Client: What chemical problem does this site pose? The target is a DUF2787 domain-containing protein from Enterobacterales, possibly just one domain of it, and the starting design is a 63-residue minibinder.

Target: MNIIRQEGLSMPVSQELINIILAELSKKPPVKPNIRAVTLLFKDINYSAENGGFHPVEIRLITRNDEWYFDYITDFKYMGADPELEKEIDISWSQRYVFLSYAGDLPPGEGRDIFALWQRNFVHYHFLNIYTLTVMWES

Starting binder: MKISPELEERLKEALRKAKEESNDPDTLRAYLKKFLLEVMKEGDDEAPDQAIEASVEVSKNFQ

Co-folded model of the target and the binder:
């Protein structure tokens, strides 16, 4: 995997974020044959509703016709009086929608500036080694 | 990137504490993470971006 396609939304993924994904996947190659998808979970192991911390991030890629595509990028936040981990930002190329917890569903292509800022911060957090990463290949 | 004098002093204190405990990259990153969490909890709109950028610059000096 050296290219990840972004069909479905006009929500650009930066080259820096793509490079992170490619580098981390190369460190943890699949064991099973006939891989169809991969999910990357970036977690701050100390994140809790009580103490705060860095919000967990889930990135899923899917294969189609021997090419790789973004499925979604989602981050999560503890919300509510009895806090539960809920989606805060959800960018779905496969379902062609953008969700921001404070604004709800947005038309495709809206929210690009917020997503660009979110990506810049995510890239910096990764550079600072804030996350513990789990890679899950699917057959 | 410009950083406020207040944030710069707090970053220098985090570096000082990291060096006193153990002068290694993992210890530095732990103090930088704590510094960033404190800044983000304070609710200023601009301070988190300044703190993140400065922390990345500091961390690059270990590489």
């Amino acid at each position: 995997m050296n290219i990840i396609r972004q069909e479905g939304l006009s929500m650009p993924v930066s080259q820096e974020l793509i490079n992170i994904i490619l580098a981390e996947l190369s460190k943890k190659p699949p064991v099973k044959p006939n891989i169809r998808a991969v999910t990357l979970l970036f977690k701050d192991i100390n994140y809790s509703a009580e103490n705060g911390g860095f919000h967990p991030v889930e990135i899923r890629l899917i294969t189609r016709n021997d090419e790789w595509y973004f499925d979604y990028i989602t981050d999560f936040k503890y919300m509510g009086a009895d806090p539960e981990l809920e989606k805060e930002i959800d960018i779905s190329w496969s379902q062609r929608y953008v969700f921001l917890s404070y604004a709800g569903d947005l038309p495709p292509g809206e929210g690009r500036d917020i997503f660009a800022l979110w990506q810049r911060n995510f890239v910096h957090y990764h550079f600072l080694n804030i996350y513990t990463l789990t890679v899950m290949w699917e057959s | 990137m410009k950083i406020s004098p207040e944030l710069e002093e707090r970053l220098k204190e985090a570096l000082r504490k990291a060096k006193e405990e153990s002068n290694d990259p993992d210890t530095l990153r732990a103090y930088l993470k704590k510094f960033l969490l404190e800044v983000m909890k304070e609710g200023d709109d601009e301070a988190p971006d300044q703190a993140i950028e400065a922390s990345v610059e500091v961390s690059k000096n270990f590489q």

Consultant: The binder must cover aromatic and aliphatic side chains while satisfying the polar groups among them. The target's helical face presents His124, Tyr125, Phe127 and Leu128, and a loop adds Asn51, Gly53 and Phe54. All structures and binding effects here are computed, and none is measured. Each step is compared with the template, the best design so far.

Client: What does Leu37→Phe do, in the binder's second helix?

Consultant: It is expected to reduce affinity. Leucine rests against the target's Gly53 and Phe54, and with phenylalanine no reliable pose emerges. The ring may be too bulky.

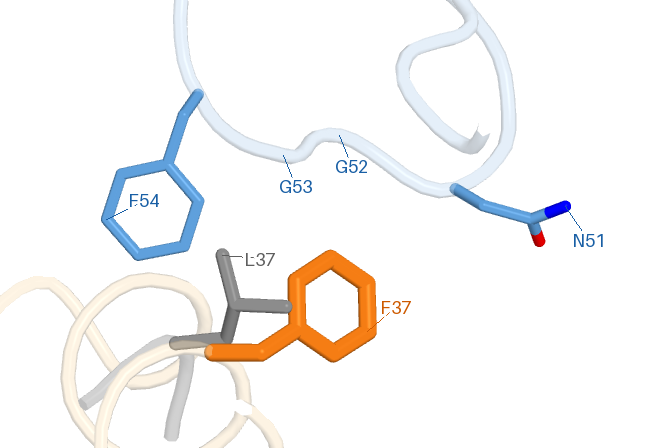
Leu37→Phe beside target Gly53 and Phe54, with the old side chain gray, the new one orange and target residues blue. Dashes in these pictures mark polar contacts in a single prediction; a bond that most other predictions lack is treated as absent in the text.

Client: And Lys41→Ile, a turn further along?

Consultant: That comes out behind in the prediction. Lysine donates a hydrogen bond to the backbone of target Asn51. Isoleucine's side chain cannot, and the binder's placement becomes uncertain.

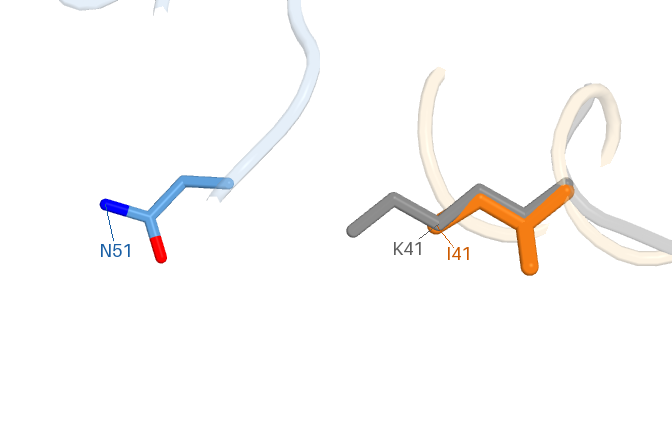
Lys41→Ile near target Asn51, overlaid on the template's pose.

Client: What about Arg29→Leu with Leu37→Ile?

Consultant: The pair is expected to make a weaker binder. Arg29, also in the second helix, lies against target Leu128 and Asn129, while Leu37 covers the loop. The variant docks unconvincingly, and either substitution could be responsible.

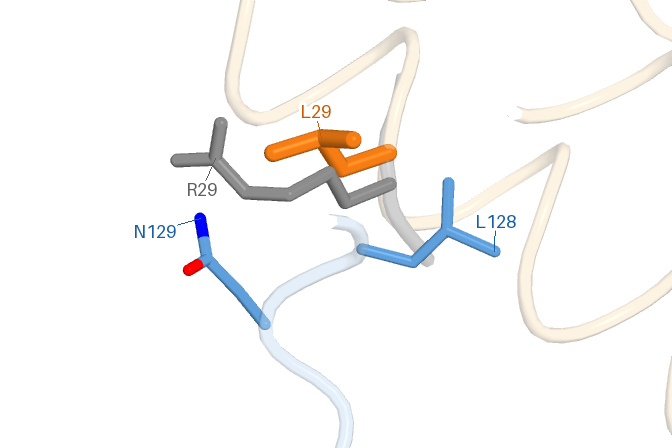
Arg29→Leu beside target Leu128 and Asn129.

Client: Suppose the only substitution is Arg29→Gly?

Consultant: It too falls behind in the prediction, with no dependable pose. Glycine leaves no side chain to meet target Leu128 and Asn129, and may loosen the helix.

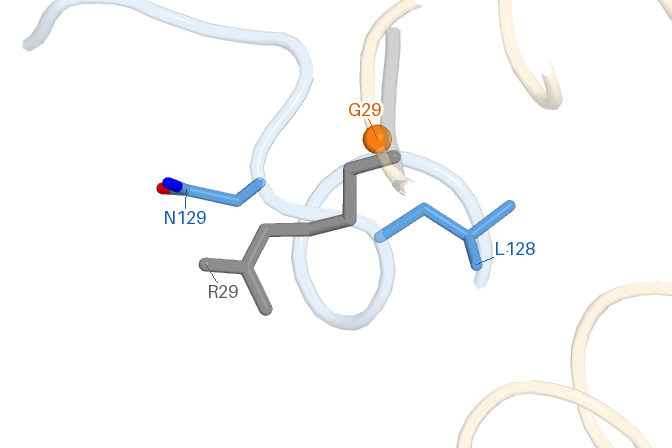
Arg29→Gly near target Leu128 and Asn129, overlaid on the template's pose.

Client: How does Val56→Lys fare, in the third helix?

Consultant: Affinity is expected to drop. Valine nestles among target His124, Phe127 and Leu128, probably a poor home for a long, charged side chain. The model cannot place this variant with assurance.

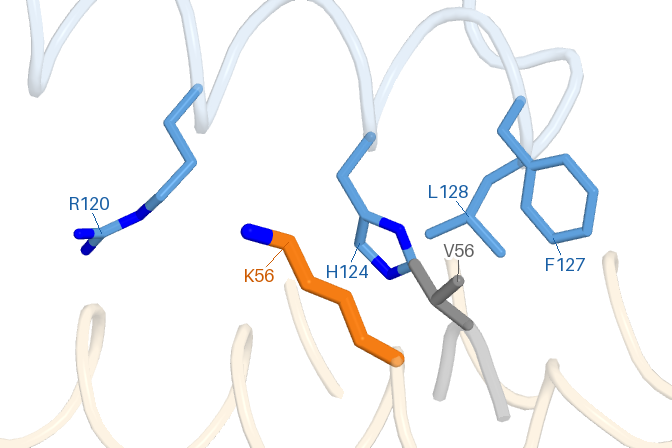
Val56→Lys among target His124, Phe127 and Leu128.

Client: Back in the second helix, Lys33→Asp?

Consultant: A weaker binder is expected. Lysine forms a salt bridge with target Asp44 and leans on Phe54. Aspartate is shorter and reverses the charge, which may explain why the pose is unresolved.

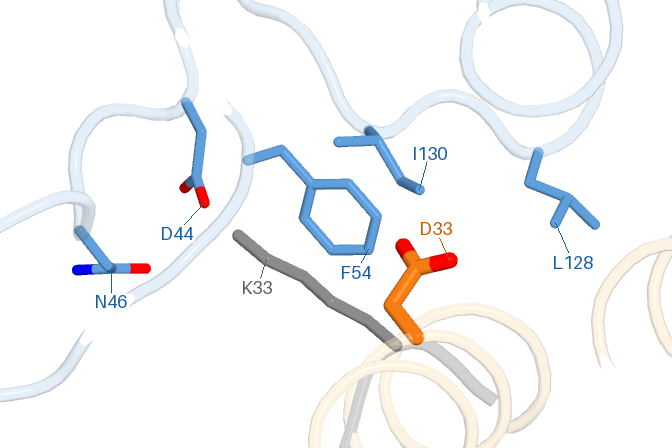
Lys33→Asp near target Asp44 and Phe54, overlaid on the template's pose.

Client: And Lys33→Gln with Glu53→Trp, in the third helix?

Consultant: Together they come out behind in the prediction. Both salt bridges, to target Asp44 and Arg120 respectively, lose their binder charge. No trustworthy pose remains, and the two effects cannot be separated.

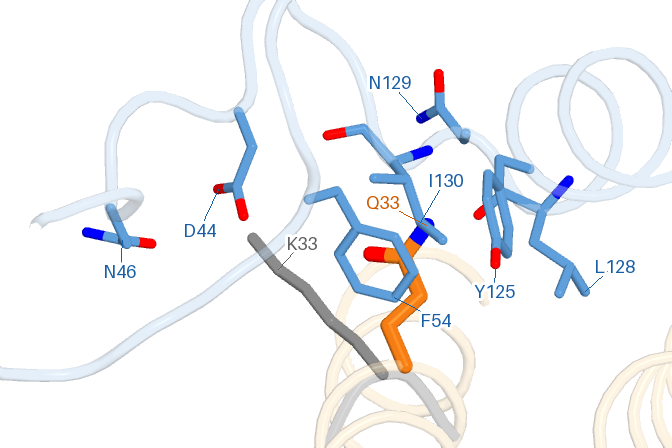
Lys33→Gln near target Asp44 and Phe54, overlaid on the template's pose.

Client: What happens with Lys41→Arg?

Consultant: It is expected to reduce affinity. Arginine keeps the charge and could in principle bond to target Asn51 as lysine does, yet the docking is doubtful. Charge alone seems insufficient.

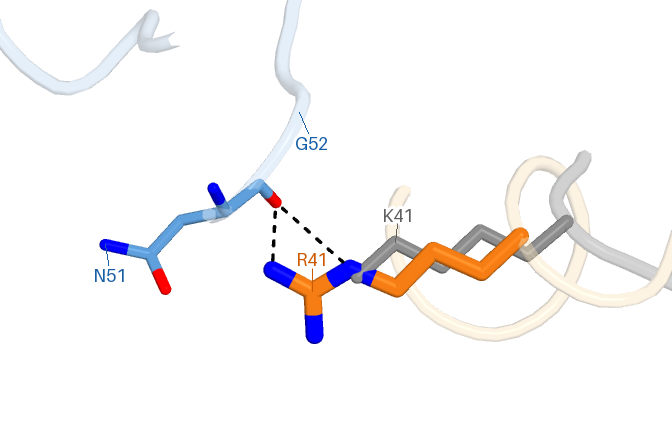
Lys41→Arg beside target Asn51 and Gly52.

Client: Then Lys41→Gln with Glu53→Ser?

Consultant: This variant is expected to be a weaker binder. Neutral groups replace the partners of target Asn51 and Arg120, and no clear binding mode appears. Neither substitution can be singled out.

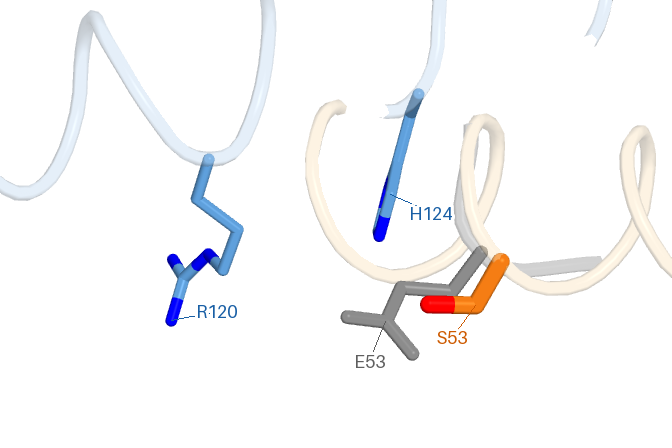
Glu53→Ser near target Arg120 and His124.

Client: What about Arg29→Lys?

Consultant: It comes out ahead in the prediction and becomes the template. Where arginine lay against target Leu128 and Asn129, lysine contacts Phe127 and Leu128 and hydrogen-bonds to Phe127's backbone. Its compact amine may suit the exposed carbonyl at this helix end. The binder also shifts, bringing its Leu32 onto Leu128 and Met40 onto Gly53. The predicted gain survives the loss of the bonds to target Asp44 and Asn51, and binder Glu46 approaching the like-charged target Glu88.

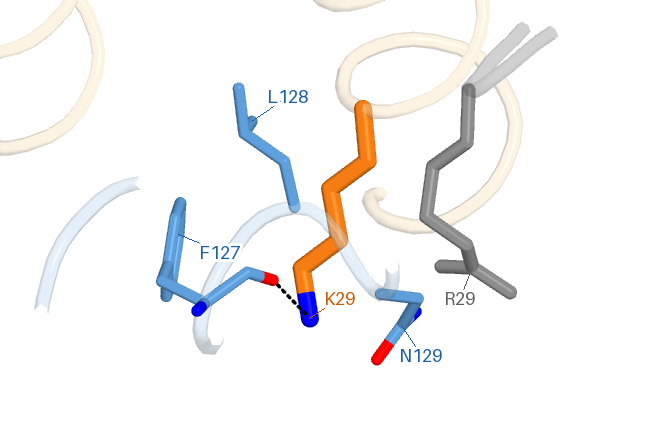
Arg29→Lys beside target Phe127, Leu128 and Asn129.

Client: On that template, Glu53→Pro?

Consultant: It is expected to reduce affinity sharply. Glutamate now only grazes target Arg120, so that contact hardly explains the loss of a credible pose. Proline more likely disrupts the third helix.

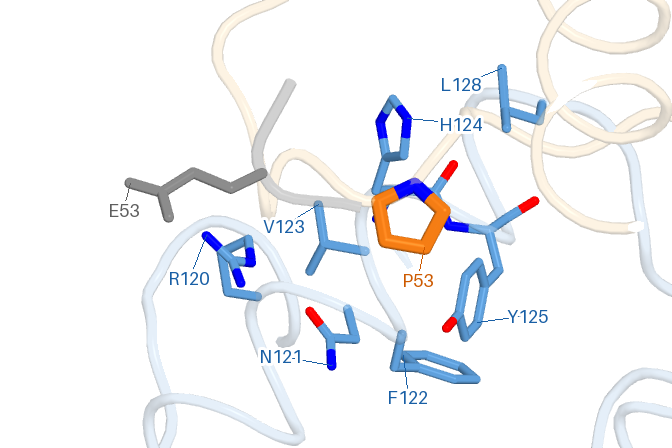
Glu53→Pro near target Arg120 and His124, overlaid on the template's pose.

Client: And Leu37→Tyr?

Consultant: That lands far behind in the prediction. Leucine's fit against target Phe54 gives way to an uncertain pose. As with phenylalanine, an aromatic ring probably crowds the loop.

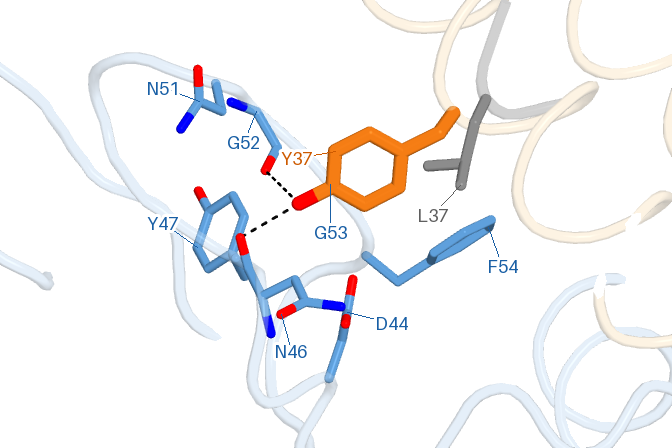
Leu37→Tyr beside target Gly53 and Phe54.

Client: What does Pro48→Tyr do, early in the third helix?

Consultant: It is expected to make a much stronger binder, and is carried forward. Proline has no lasting target contact, whereas tyrosine reaches target Tyr125 with a hydrogen bond, plausibly adding an anchor. The pose moves again: binder Lys33 regains Asp44 and Leu37 regains Gly53, while Leu32 leaves Leu128. The close approach of binder Glu46 to target Glu88 also disappears, which may help.

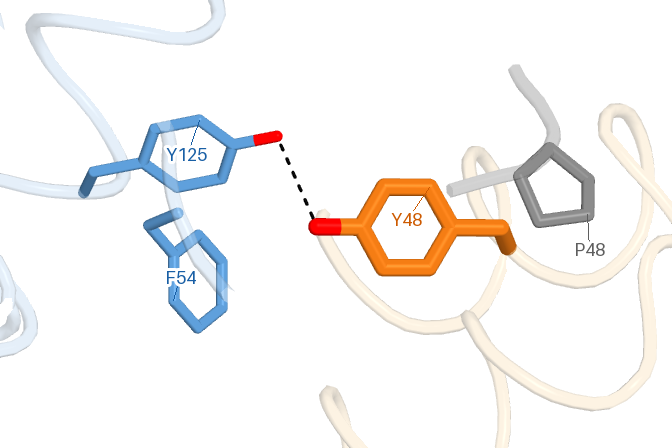
Pro48→Tyr near target Tyr125 and Phe54.

Client: What if position 29 reverts, Lys29→Arg?

Consultant: Affinity is expected to fall. Arginine keeps the contacts with target Leu128 and Asn129 but loses the hydrogen bond to Phe127's backbone, suggesting that this bond contributes.

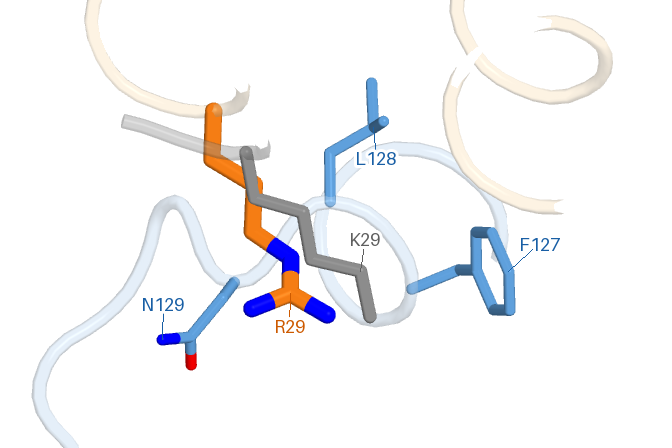
Lys29→Arg beside target Phe127, Leu128 and Asn129.

Client: How about Asp49→Gln with Val56→Ala, both in the third helix?

Consultant: The pair is expected to enhance affinity, and both enter the template. Aspartate has no consistent partner, but the longer glutamine touches target Leu117 and hydrogen-bonds to Asn121. Alanine gives up valine's contacts with Phe127 and Leu128, staying against His124 and bonding to it through the binder backbone. Binder Ser55 also bonds to His124, and Leu32 returns to Leu128, while Lys33's salt bridge goes. A smaller side chain may let the helix settle closer, but neither substitution can take the credit alone.

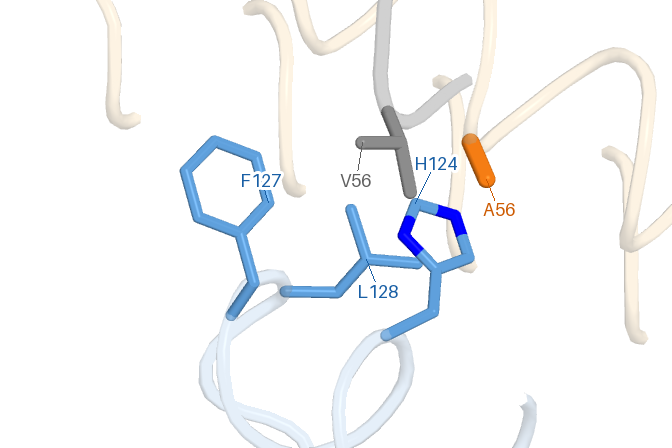
Val56→Ala near target His124, Phe127 and Leu128.

Client: And Met40→Ala, in the second helix?

Consultant: A much weaker binder is expected. Methionine covers target Gly53 and Phe54, which alanine appears too short to reach. Binder Gln49 also loses Leu117, and Ser55 its bond to His124. The returning salt bridge to target Asp44 does not compensate.

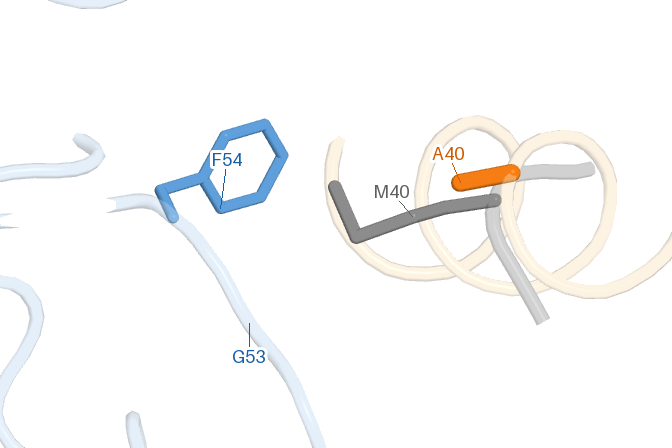
Met40→Ala near target Gly53 and Phe54.

Client: What about Lys29→Met?

Consultant: It comes out behind in the prediction. Methionine still touches target Leu128 but loses Phe127, having no amine to offer its backbone. Binder Ser55 also leaves His124. Salt bridges to target Asp44 and Arg120 return without making up the difference.

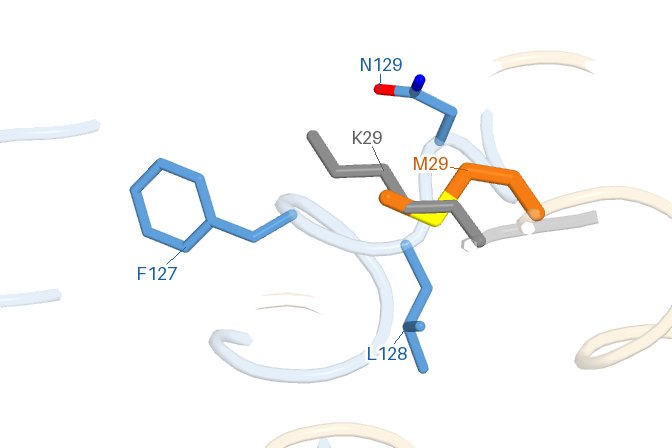
Lys29→Met beside target Phe127 and Leu128.

Client: And Lys29→Arg with Phe62→Tyr, in the binder's tail?

Consultant: That combination is expected to reduce affinity. This time arginine keeps the backbone bond to target Phe127, but trades packing on that residue for Asn129. Tyrosine loses phenylalanine's contact with Phe127, and binder Ser59 slips off it too. Leaving Phe127 less covered may be the cost, though the substitutions' shares are unknown.

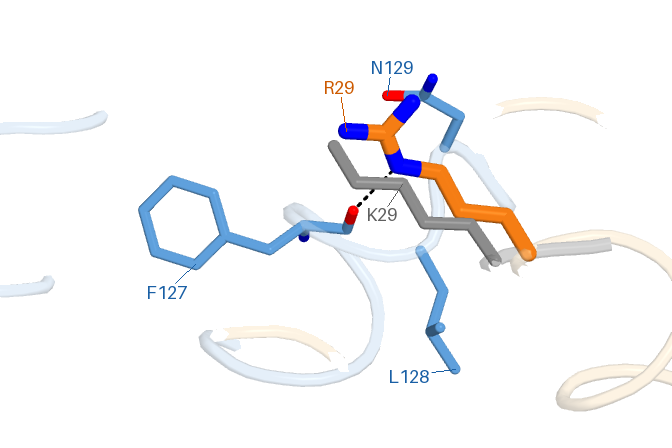
Lys29→Arg near target Phe127, Leu128 and Asn129.

Client: Which design is best overall?

Consultant: The one carrying Arg29→Lys, Pro48→Tyr, Asp49→Gln and Val56→Ala. It comes out far ahead of the start in the prediction, with a confidently modelled interface.

Final binder: MKISPELEERLKEALRKAKEESNDPDTLKAYLKKFLLEVMKEGDDEAYQQAIEASAEVSKNFQ

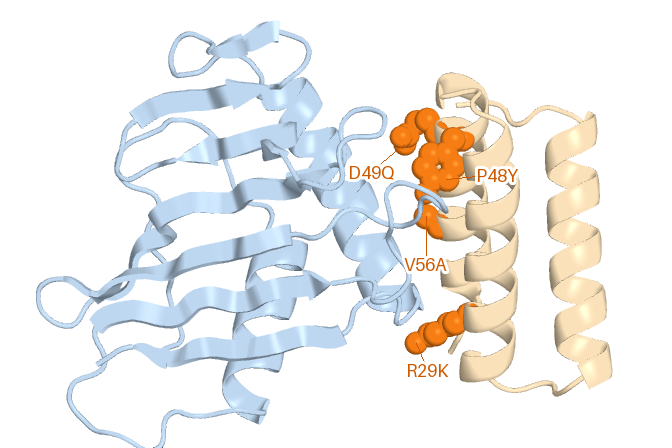
The final complex, with the target pale blue, the binder pale orange and side chains that differ from the start as orange spheres.

Client: So what does this target want from a binder?

Consultant: The predictions favor flexible nonpolar side chains over the target's Gly53–Phe54 loop, namely binder Leu37 and Met40, with Lys33 alongside. At the end of the target's helix they favor binder Lys29 bonding to Phe127's backbone, with Ser59 and Phe62 against that residue and Leu32 on Leu128. Along the helix, they favor binder Tyr48 bonding to Tyr125, Ile52 packing beside it and, as a pair, Gln49 reaching Asn121 and a small Ala56 joining Ser55 at His124.

They disfavor aromatic rings at binder position 37, alanine at 40, aspartate at 33, proline at 53, lysine at 56, and glycine, methionine or arginine in place of Lys29. Replacing Lys41 is also unfavorable in the starting design, although its bond is absent from the final one. Salt bridges come and go without tracking the outcome, so close packing and well-placed hydrogen bonds look like the better guide.